# Nanobody mutants against Cas2

The target was the CRISPR-associated endoribonuclease Cas2 from Endozoicomonadaceae.

Target sequence: MGTRDEMLAAYDVTNNKNRNKLVDQLKDLGLVPIQKSVMWGYLSKAEQSAVMRIYEELLEKTDRAFLIRANLTKQLNKFAGTVPTDIKEPQAYDIL

Starting nanobody, numbered sequentially rather than by an antibody scheme: EVQLVESGGGLVQAGGSLRLSCVASGISVENHPFAWYRQPPGNERDWVATIIGDNTFYADSVKGRFTVSRDNAKNTLYLQMNSLEPEDTATYYCWDIENHIWGQGTLVTVSS

The predicted pose of the binder on its target:
Amino acid sequence: MGTRDEMLAAYDVTNNKNRNKLVDQLKDLGLVPIQKSVMWGYLSKAEQSAVMRIYEELLEKTDRAFLIRANLTKQLNKFAGTVPTDIKEPQAYDIL
Amino acid sequence: EVQLVESGGGLVQAGGSLRLSCVASGISVENHPFAWYRQPPGNERDWVATIIGDNTFYADSVKGRFTVSRDNAKNTLYLQMNSLEPEDTATYYCWDIENHIWGQGTLVTVSS
Repeated sequence: MGTRDEMLAAYDVTNNKNRNKLVDQLKDLGLVPIQKSVMWGYLSKAEQSAVMRIYEELLEKTDRAFLIRANLTKQLNKFAGTVPTDIKEPQAYDIL
Repeated sequence: EVQLVESGGGLVQAGGSLRLSCVASGISVENHPFAWYRQPPGNERDWVATIIGDNTFYADSVKGRFTVSRDNAKNTLYLQMNSLEPEDTATYYCWDIENHIWGQGTLVTVSS
């Protein structure tokens, strides 16, 4: 069992059926959604290769996606947008 | 060796509340990423919630009703479930996102 790397997966997939299938397969590998079209988690080298094969299988010519190493767990003070409703621009400074 | 042990499941009436616990050993819950999943009877496992540091993420089906939290002193994760519906009936699992370790699960049954 190899070590797992912290990874961030992002995609722009137009076809709804393909996008839903992509999301399900990425979840099966251990990624979790963190925002629209962005999933994150820890993947072994074999699981990283599996993500790339899933991308190759499901993306159409106008789609795109990537998979990169992430350092999200060391950047927890760089998160924003915790609004619980569909309101908009903050009027005041957020202090983190 | 990392181990996760869920507890707190049971039978509850619709509209009720329940708090699940996941006690971790072999790893600290502080700043370590975890998720809650559930498996309804006869169905596939579904993602419920994730906690990464102070940031939490929820499936649309539970947003506003469920809250994930942790107690670092007890090395325990919690899932507070409010306004329970029969569709919430499932075995609930905590999941170590980094090590891909599952707990044993705890059954929640929500009756009408």

All structures and outcomes here are predictions from a structural model, plausible but never verified by measurement.

## P33→I, N55→W and H100→V

The predicted binding call for P33→I, N55→W and H100→V was a large loss against the starting design, which remained the reference. In that design, the binder's P33 (CDR1) rested on target W40 and its N55 (CDR2) on target F79, while its H100 (CDR3) hydrogen-bonded to target R4 and the Y42 backbone. Valine cannot make such side-chain bonds, but the mutant could not be placed reliably, and no single mutation could be blamed.

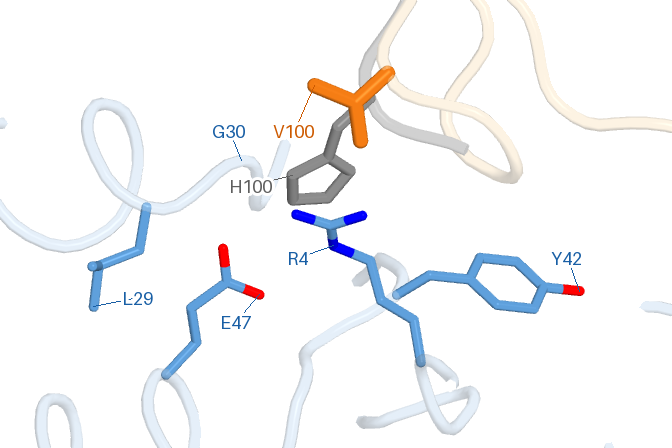
H100→V overlaid on the reference pose near target R4, Y42 and E47, with the old side chain gray, the new one orange and target residues blue. Each close-up shows one of several predicted models, with close polar atoms joined by dashes; a bond that most other predictions lack is treated as absent in the text.

## T50→W

Once T50→W was introduced in CDR2, the nanobody became a weaker binder in the model. The threonine had sat against target V32, and the mutant had no dependable pose. An indole ring may have been too bulky for that space.

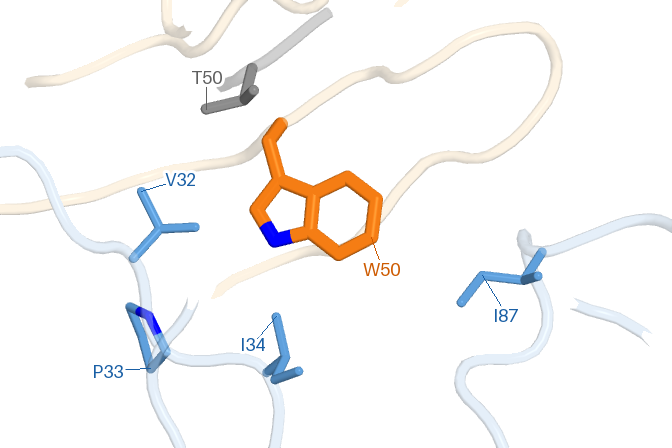
T50→W with target V32, P33, I34 and I87.

## G53→P

The CDR2 mutation G53→P left predicted binding on par with the reference. Glycine had only grazed target L76, whereas proline leaned on target T73 in a shifted pose. The added contact brought no evident benefit, and glycine was retained.

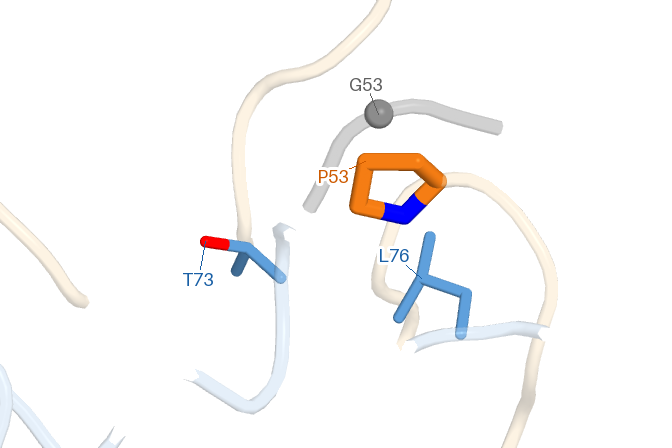
G53→P with target T73 and L76.

## N31→V, I52→Y, N55→D and I97→Y

Computed affinity following N31→V, I52→Y, N55→D and I97→Y turned out far lower. The binder's N31 had made no lasting contact, but its I52 had lain against target W40 and L72, its N55 against target F79, and its I97 against target V32 and W40. Tyrosines might have crowded this nonpolar patch, and aspartate would have brought a charge to it, though no trustworthy pose emerged to support either idea.

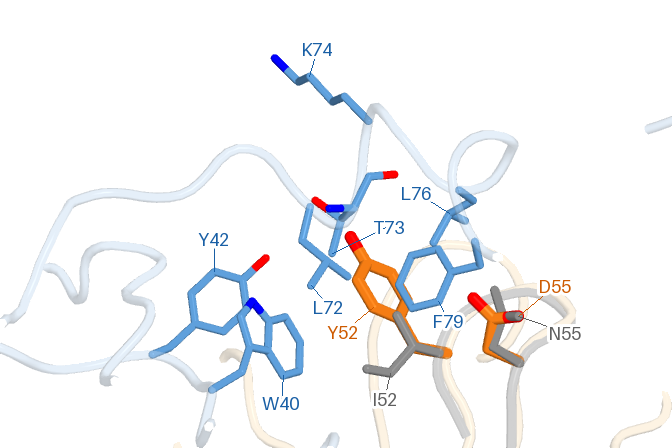
I52→Y and N55→D overlaid on the reference pose, with target W40, L72 and F79.

## I52→N

The I52→N mutant was expected to bind far less avidly than the reference. The CDR2 isoleucine had nestled against target W40 and L72, and without it the model found no convincing arrangement. Asparagine is similar in size but polar, which suggested that this site needed a hydrophobic side chain.

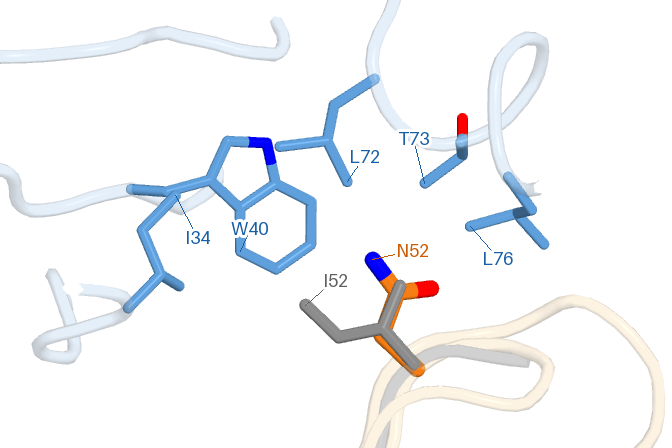
I52→N overlaid on the reference pose, with target I34, W40 and L72.

## N31→V, N55→W, F57→I and I97→R

Together, N31→V, N55→W, F57→I and I97→R were a large predicted loss for binding. The binder gave up the F57 ring that had covered target I34 and F79, and took on a charge where its I97 had met target V32 and W40. Either could have disrupted nonpolar packing, but the mutant's placement was uncertain and the effects could not be separated.

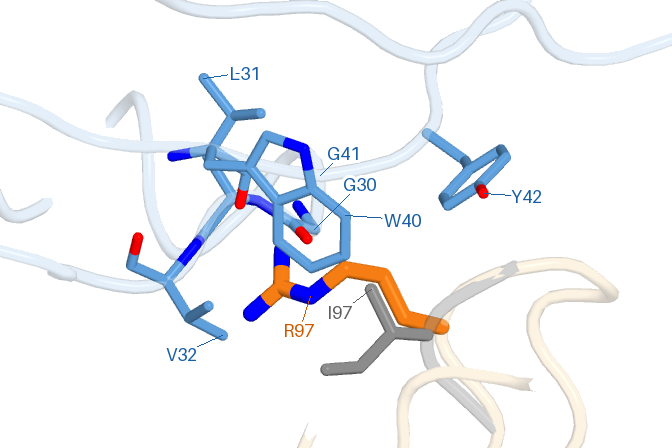
I97→R overlaid on the reference pose, with target V32, W40 and Y42.

## S28→T, H32→R and I97→L

The modelled binding call for S28→T, H32→R and I97→L was essentially no change, so the reference stood. Neither CDR1 position engaged the target steadily before or after, and leucine kept isoleucine's contacts with target V32 and W40, as might be expected of a similar aliphatic residue. As the pose shifted, binder P33 reached target Y42 and binder I52 left target L72.

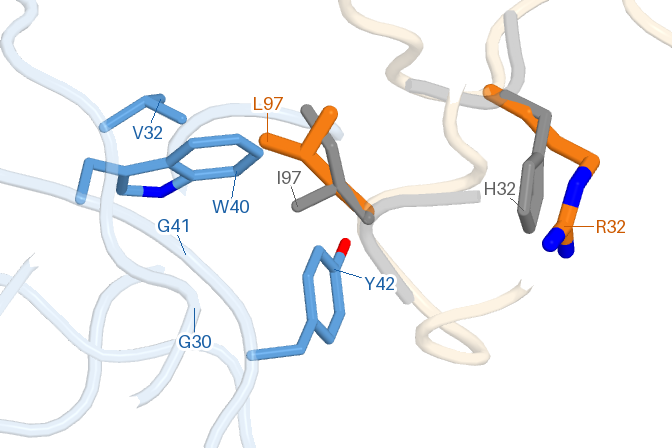
I97→L and H32→R with target V32, W40 and Y42.

## H100→R

With H100→R in CDR3, the nanobody became a far tighter binder in the model, and this mutant became the reference. Arginine kept histidine's packing against target R4 and its hydrogen bond to the target Y42 backbone. It also bonded to the target L29 backbone and formed a salt bridge with target E47. These additions seemingly outweighed trading a hydrogen bond to target R4 for a close like charge.

The pose moved as well. Binder P33 gained target Y42 and T73, binder T50 bonded to the backbone of target P33, and binder W47 lost target V32.

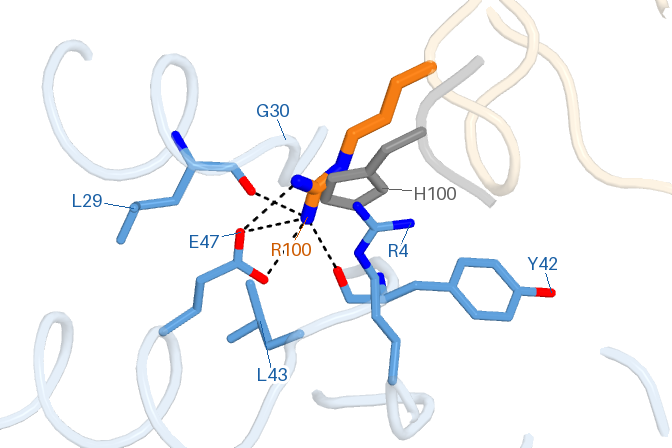
H100→R with target R4, L29, Y42 and E47.

## I97→V

I97→V gave a binder predicted to be looser than the reference. Valine still touched target V32, W40 and Y42, while binder P33 lost its contact with target T73. The shorter CDR3 side chain may have fitted less snugly in this background, although its own contacts did not explain the loss.

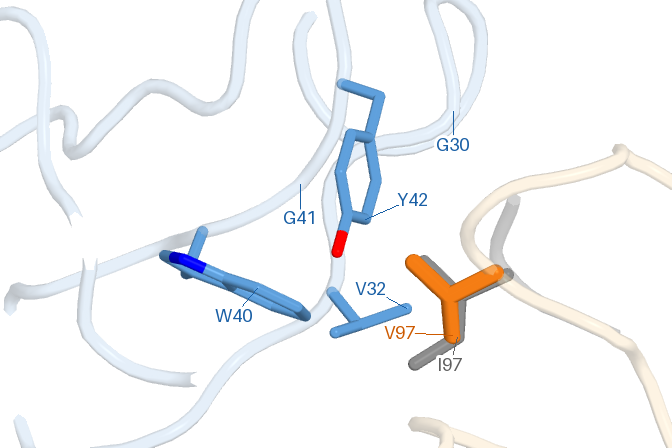
I97→V with target V32, W40 and Y42.

## G53→V, E98→R and R100→H

Predicted affinity after G53→V, E98→R and R100→H came out far lower. The new valine reached target T73 and L76, and binder position 98 stayed against target Y42. Histidine, however, gave up the salt bridge to target E47 and the bond to the target L29 backbone, and the pose shifted, undoing the recent gains at binder P33 and T50. The reversion plausibly contributed, but it did not come alone.

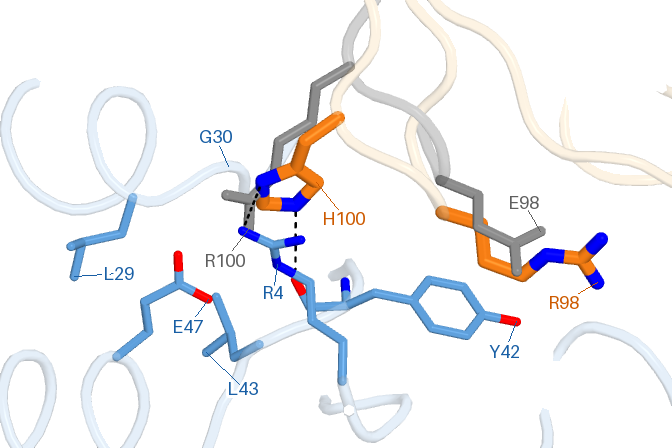
R100→H and E98→R with target R4, L29, Y42 and E47.

## P33→D, N55→Y and T56→R

The mutant carrying P33→D, N55→Y and T56→R was predicted to bind much less avidly than the reference. Binder P33 had fitted against target W40, Y42 and T73, a largely aromatic setting that probably suited a carboxylate poorly. Binder N55 had contacted target F79, and binder T56 had only brushed target V83, P84 and T85. With no well-defined complex for the mutant, the cause stayed unresolved.

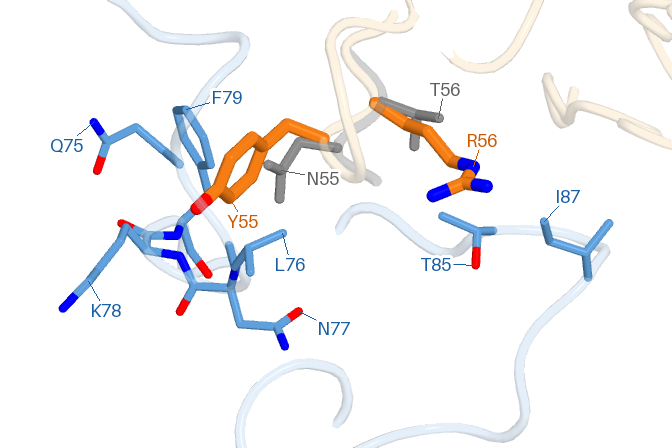
N55→Y and T56→R overlaid on the reference pose, with target L76, F79 and T85.

## E98→R

On its own, E98→R in CDR3 was a computed loss for binding. Both glutamate and arginine lay against target Y42, so the local contacts offered no explanation. The charge reversal did come with a shift in pose that separated binder P33 from target T73.

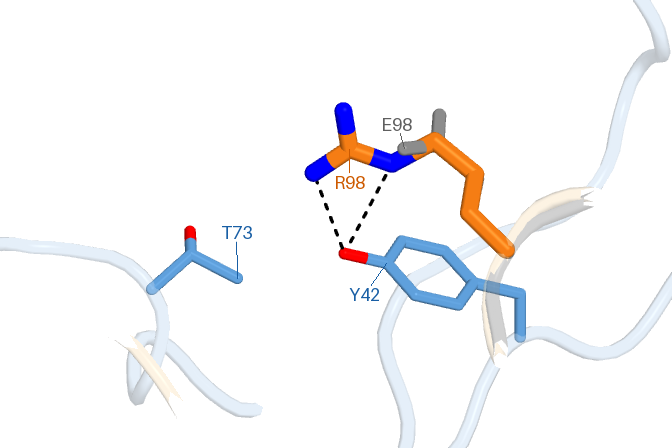
E98→R with target Y42 and T73.

## D54→Y

The predicted call for D54→Y in CDR2 was a loss of binding. Aspartate had skimmed target T85, and tyrosine found no stable partner. So small a change in contacts did little to account for the result.

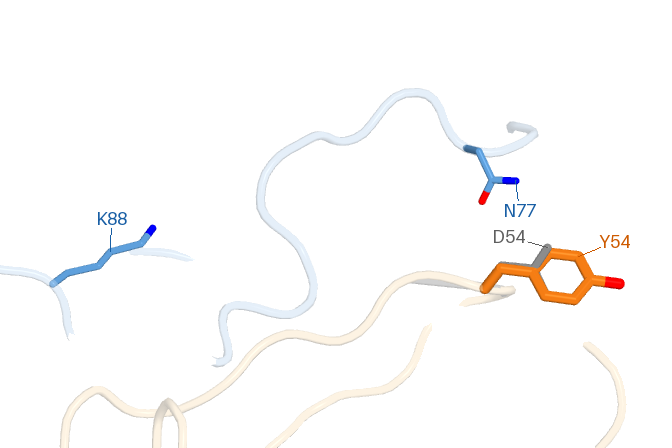
D54→Y with target N77 and K88.

## I51→N, D54→Y and E98→R

Once I51→N, D54→Y and E98→R were combined, the nanobody was modelled as a far tighter binder, and all three entered the reference. Binder I51 had lacked a steady contact, whereas asparagine hydrogen-bonded to target T85. Binder Y54 now lay against target L76 and I87 and paired its backbone with that of target T85. Alongside it, the backbones of binder N55 and T56 bonded to target T85 and V83, respectively. Binder R98 stayed on target Y42, and binder E30 came near the like charge of target E89.

D54→Y and E98→R had each been unfavorable alone, so their effects depended on context. One reading was that the asparagine helped align CDR2 with the target loop, giving the tyrosine a hydrophobic surface to cover.

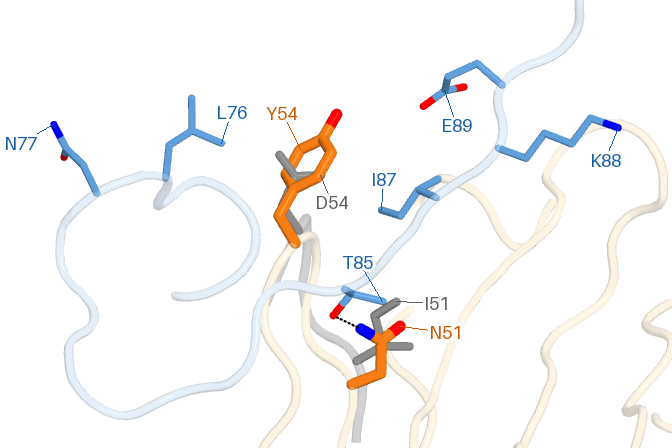
D54→Y and I51→N with target L76, T85 and I87.

## G53→V, W95→F, I97→V and R100→H

G53→V, W95→F, I97→V and R100→H yielded a binder predicted to be tighter than the reference, which it replaced. Where glycine had made only glancing contact, binder V53 met target T73 and bonded through its backbone to target T85. In CDR3, F95 settled onto target G30 and V32, which tryptophan had hardly reached, and binder V97 contacted target V32, W40 and G41. Histidine gave up the links to target E47 and L29 but replaced the like-charge pairing at target R4 with a hydrogen bond.

Binder A35, Y37 and T50 gained contacts with target V32, K27 and W40, respectively, while binder T56 lost a backbone bond to target T85. Smaller CDR3 side chains may have let the surfaces sit closer, though no one mutation could be credited.

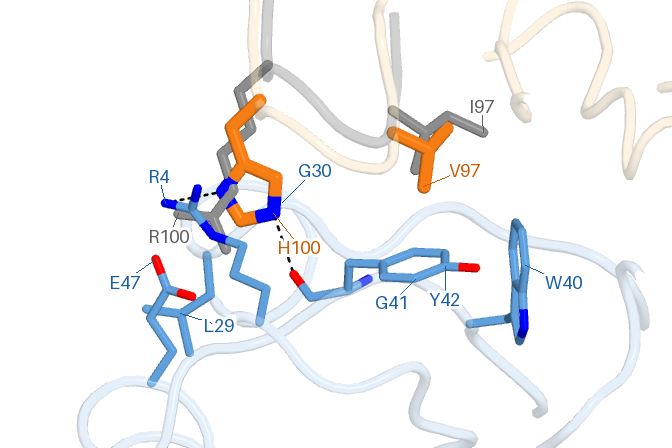
R100→H and I97→V with target R4, W40, G41, Y42 and E47.

## N51→T

Modelled affinity following N51→T turned out lower. The hydrogen bond to target T85 disappeared, and binder P33 and V53 both came away from target T73. Threonine is also polar but shorter, so asparagine's reach and amide geometry appeared to matter.

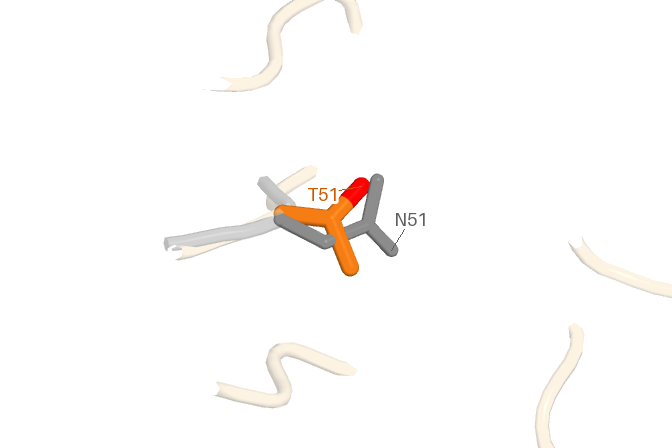
N51→T with the old binder overlaid on the new pose and no target residue near enough to draw.

## V53→G, Y54→D, T56→Q and V97→Q

The mutant with V53→G, Y54→D, T56→Q and V97→Q was expected to bind far less avidly than the reference. In a shifted pose, the mutated CDR2 residues lost their hydrogen bonds to target V83 and T85 and their packing against target L76 and I87. Binder Q97 bonded to the target G30 backbone and stayed on target W40, but left target V32. Release of the target loop was a likely contributor to the loss.

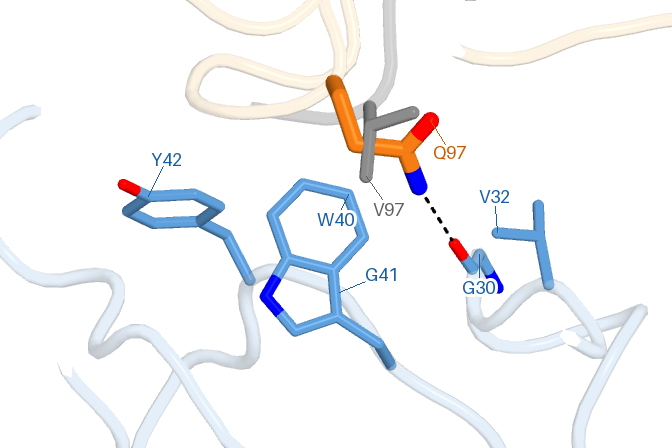
V97→Q with target G30, V32 and W40.

## T56→P, Y58→R, F95→Y and R98→P

T56→P, Y58→R, F95→Y and R98→P amounted to a large loss in predicted binding. Binder P56, which lacked both a backbone NH and a hydroxyl, did not keep threonine's bonds to target V83 and T85, and binder R58 only brushed target V83, where tyrosine had packed. Binder Y95 gained a bond to the target G30 backbone, while binder P98 lost the one to target Y42. The pose moved and binder N51 let go of target T85, again suggesting a weakened hold on the loop.

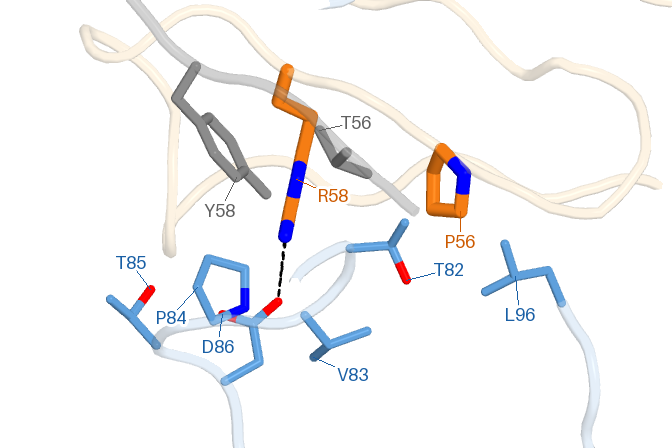
T56→P and Y58→R with target T82, V83, P84 and T85.

## The resulting design and what Cas2 favored

The best design carried I51→N, G53→V, D54→Y, W95→F, I97→V and E98→R, with histidine restored at position 100. It was predicted to bind far better than the start, through a confidently modelled interface.

Final sequence: EVQLVESGGGLVQAGGSLRLSCVASGISVENHPFAWYRQPPGNERDWVATNIVYNTFYADSVKGRFTVSRDNAKNTLYLQMNSLEPEDTATYYCFDVRNHIWGQGTLVTVSS

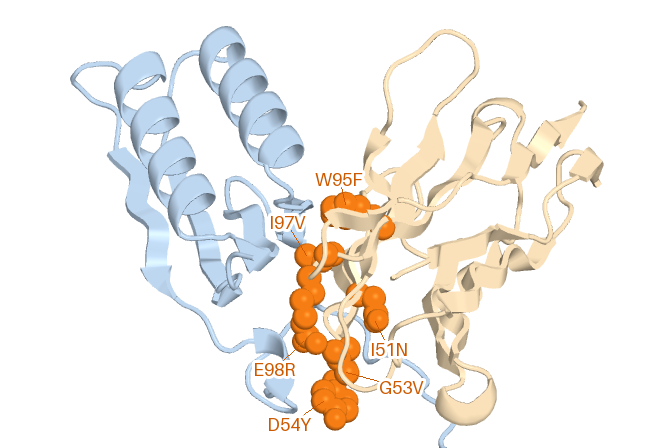
The whole final complex, with the target pale blue, the binder pale orange and side chains that differ from the start as orange spheres.

The predictions favored nonpolar cover for the target surface formed by V32, I34, W40, L72 and F79. The binder supplied it with P33, I52, F57, F95 and an aliphatic residue at 97, whose best size seemed to depend on its neighbors. Single mutations argued against a polar residue at 52 and a bulky one at 50. Charged or polar residues at 33 and 97 fared badly too, though only in combinations.

The predictions also favored a CDR2 that hydrogen-bonded along the target loop around V83 and T85. This involved asparagine at binder position 51, tyrosine at 54 over target L76 and I87, and threonine at 56 with its backbone free to pair. Binder framework residues R70 and N72 extended the backbone pairing to target D86 and K88. The tyrosine was unfavorable alone, and combinations that broke up this network were predicted to bind far more weakly.

At binder position 100, the model favored a side chain able to hydrogen-bond to the target Y42 backbone beside target R4. Arginine, which also reached target E47, was much better in the starting background, while histidine served in the final one.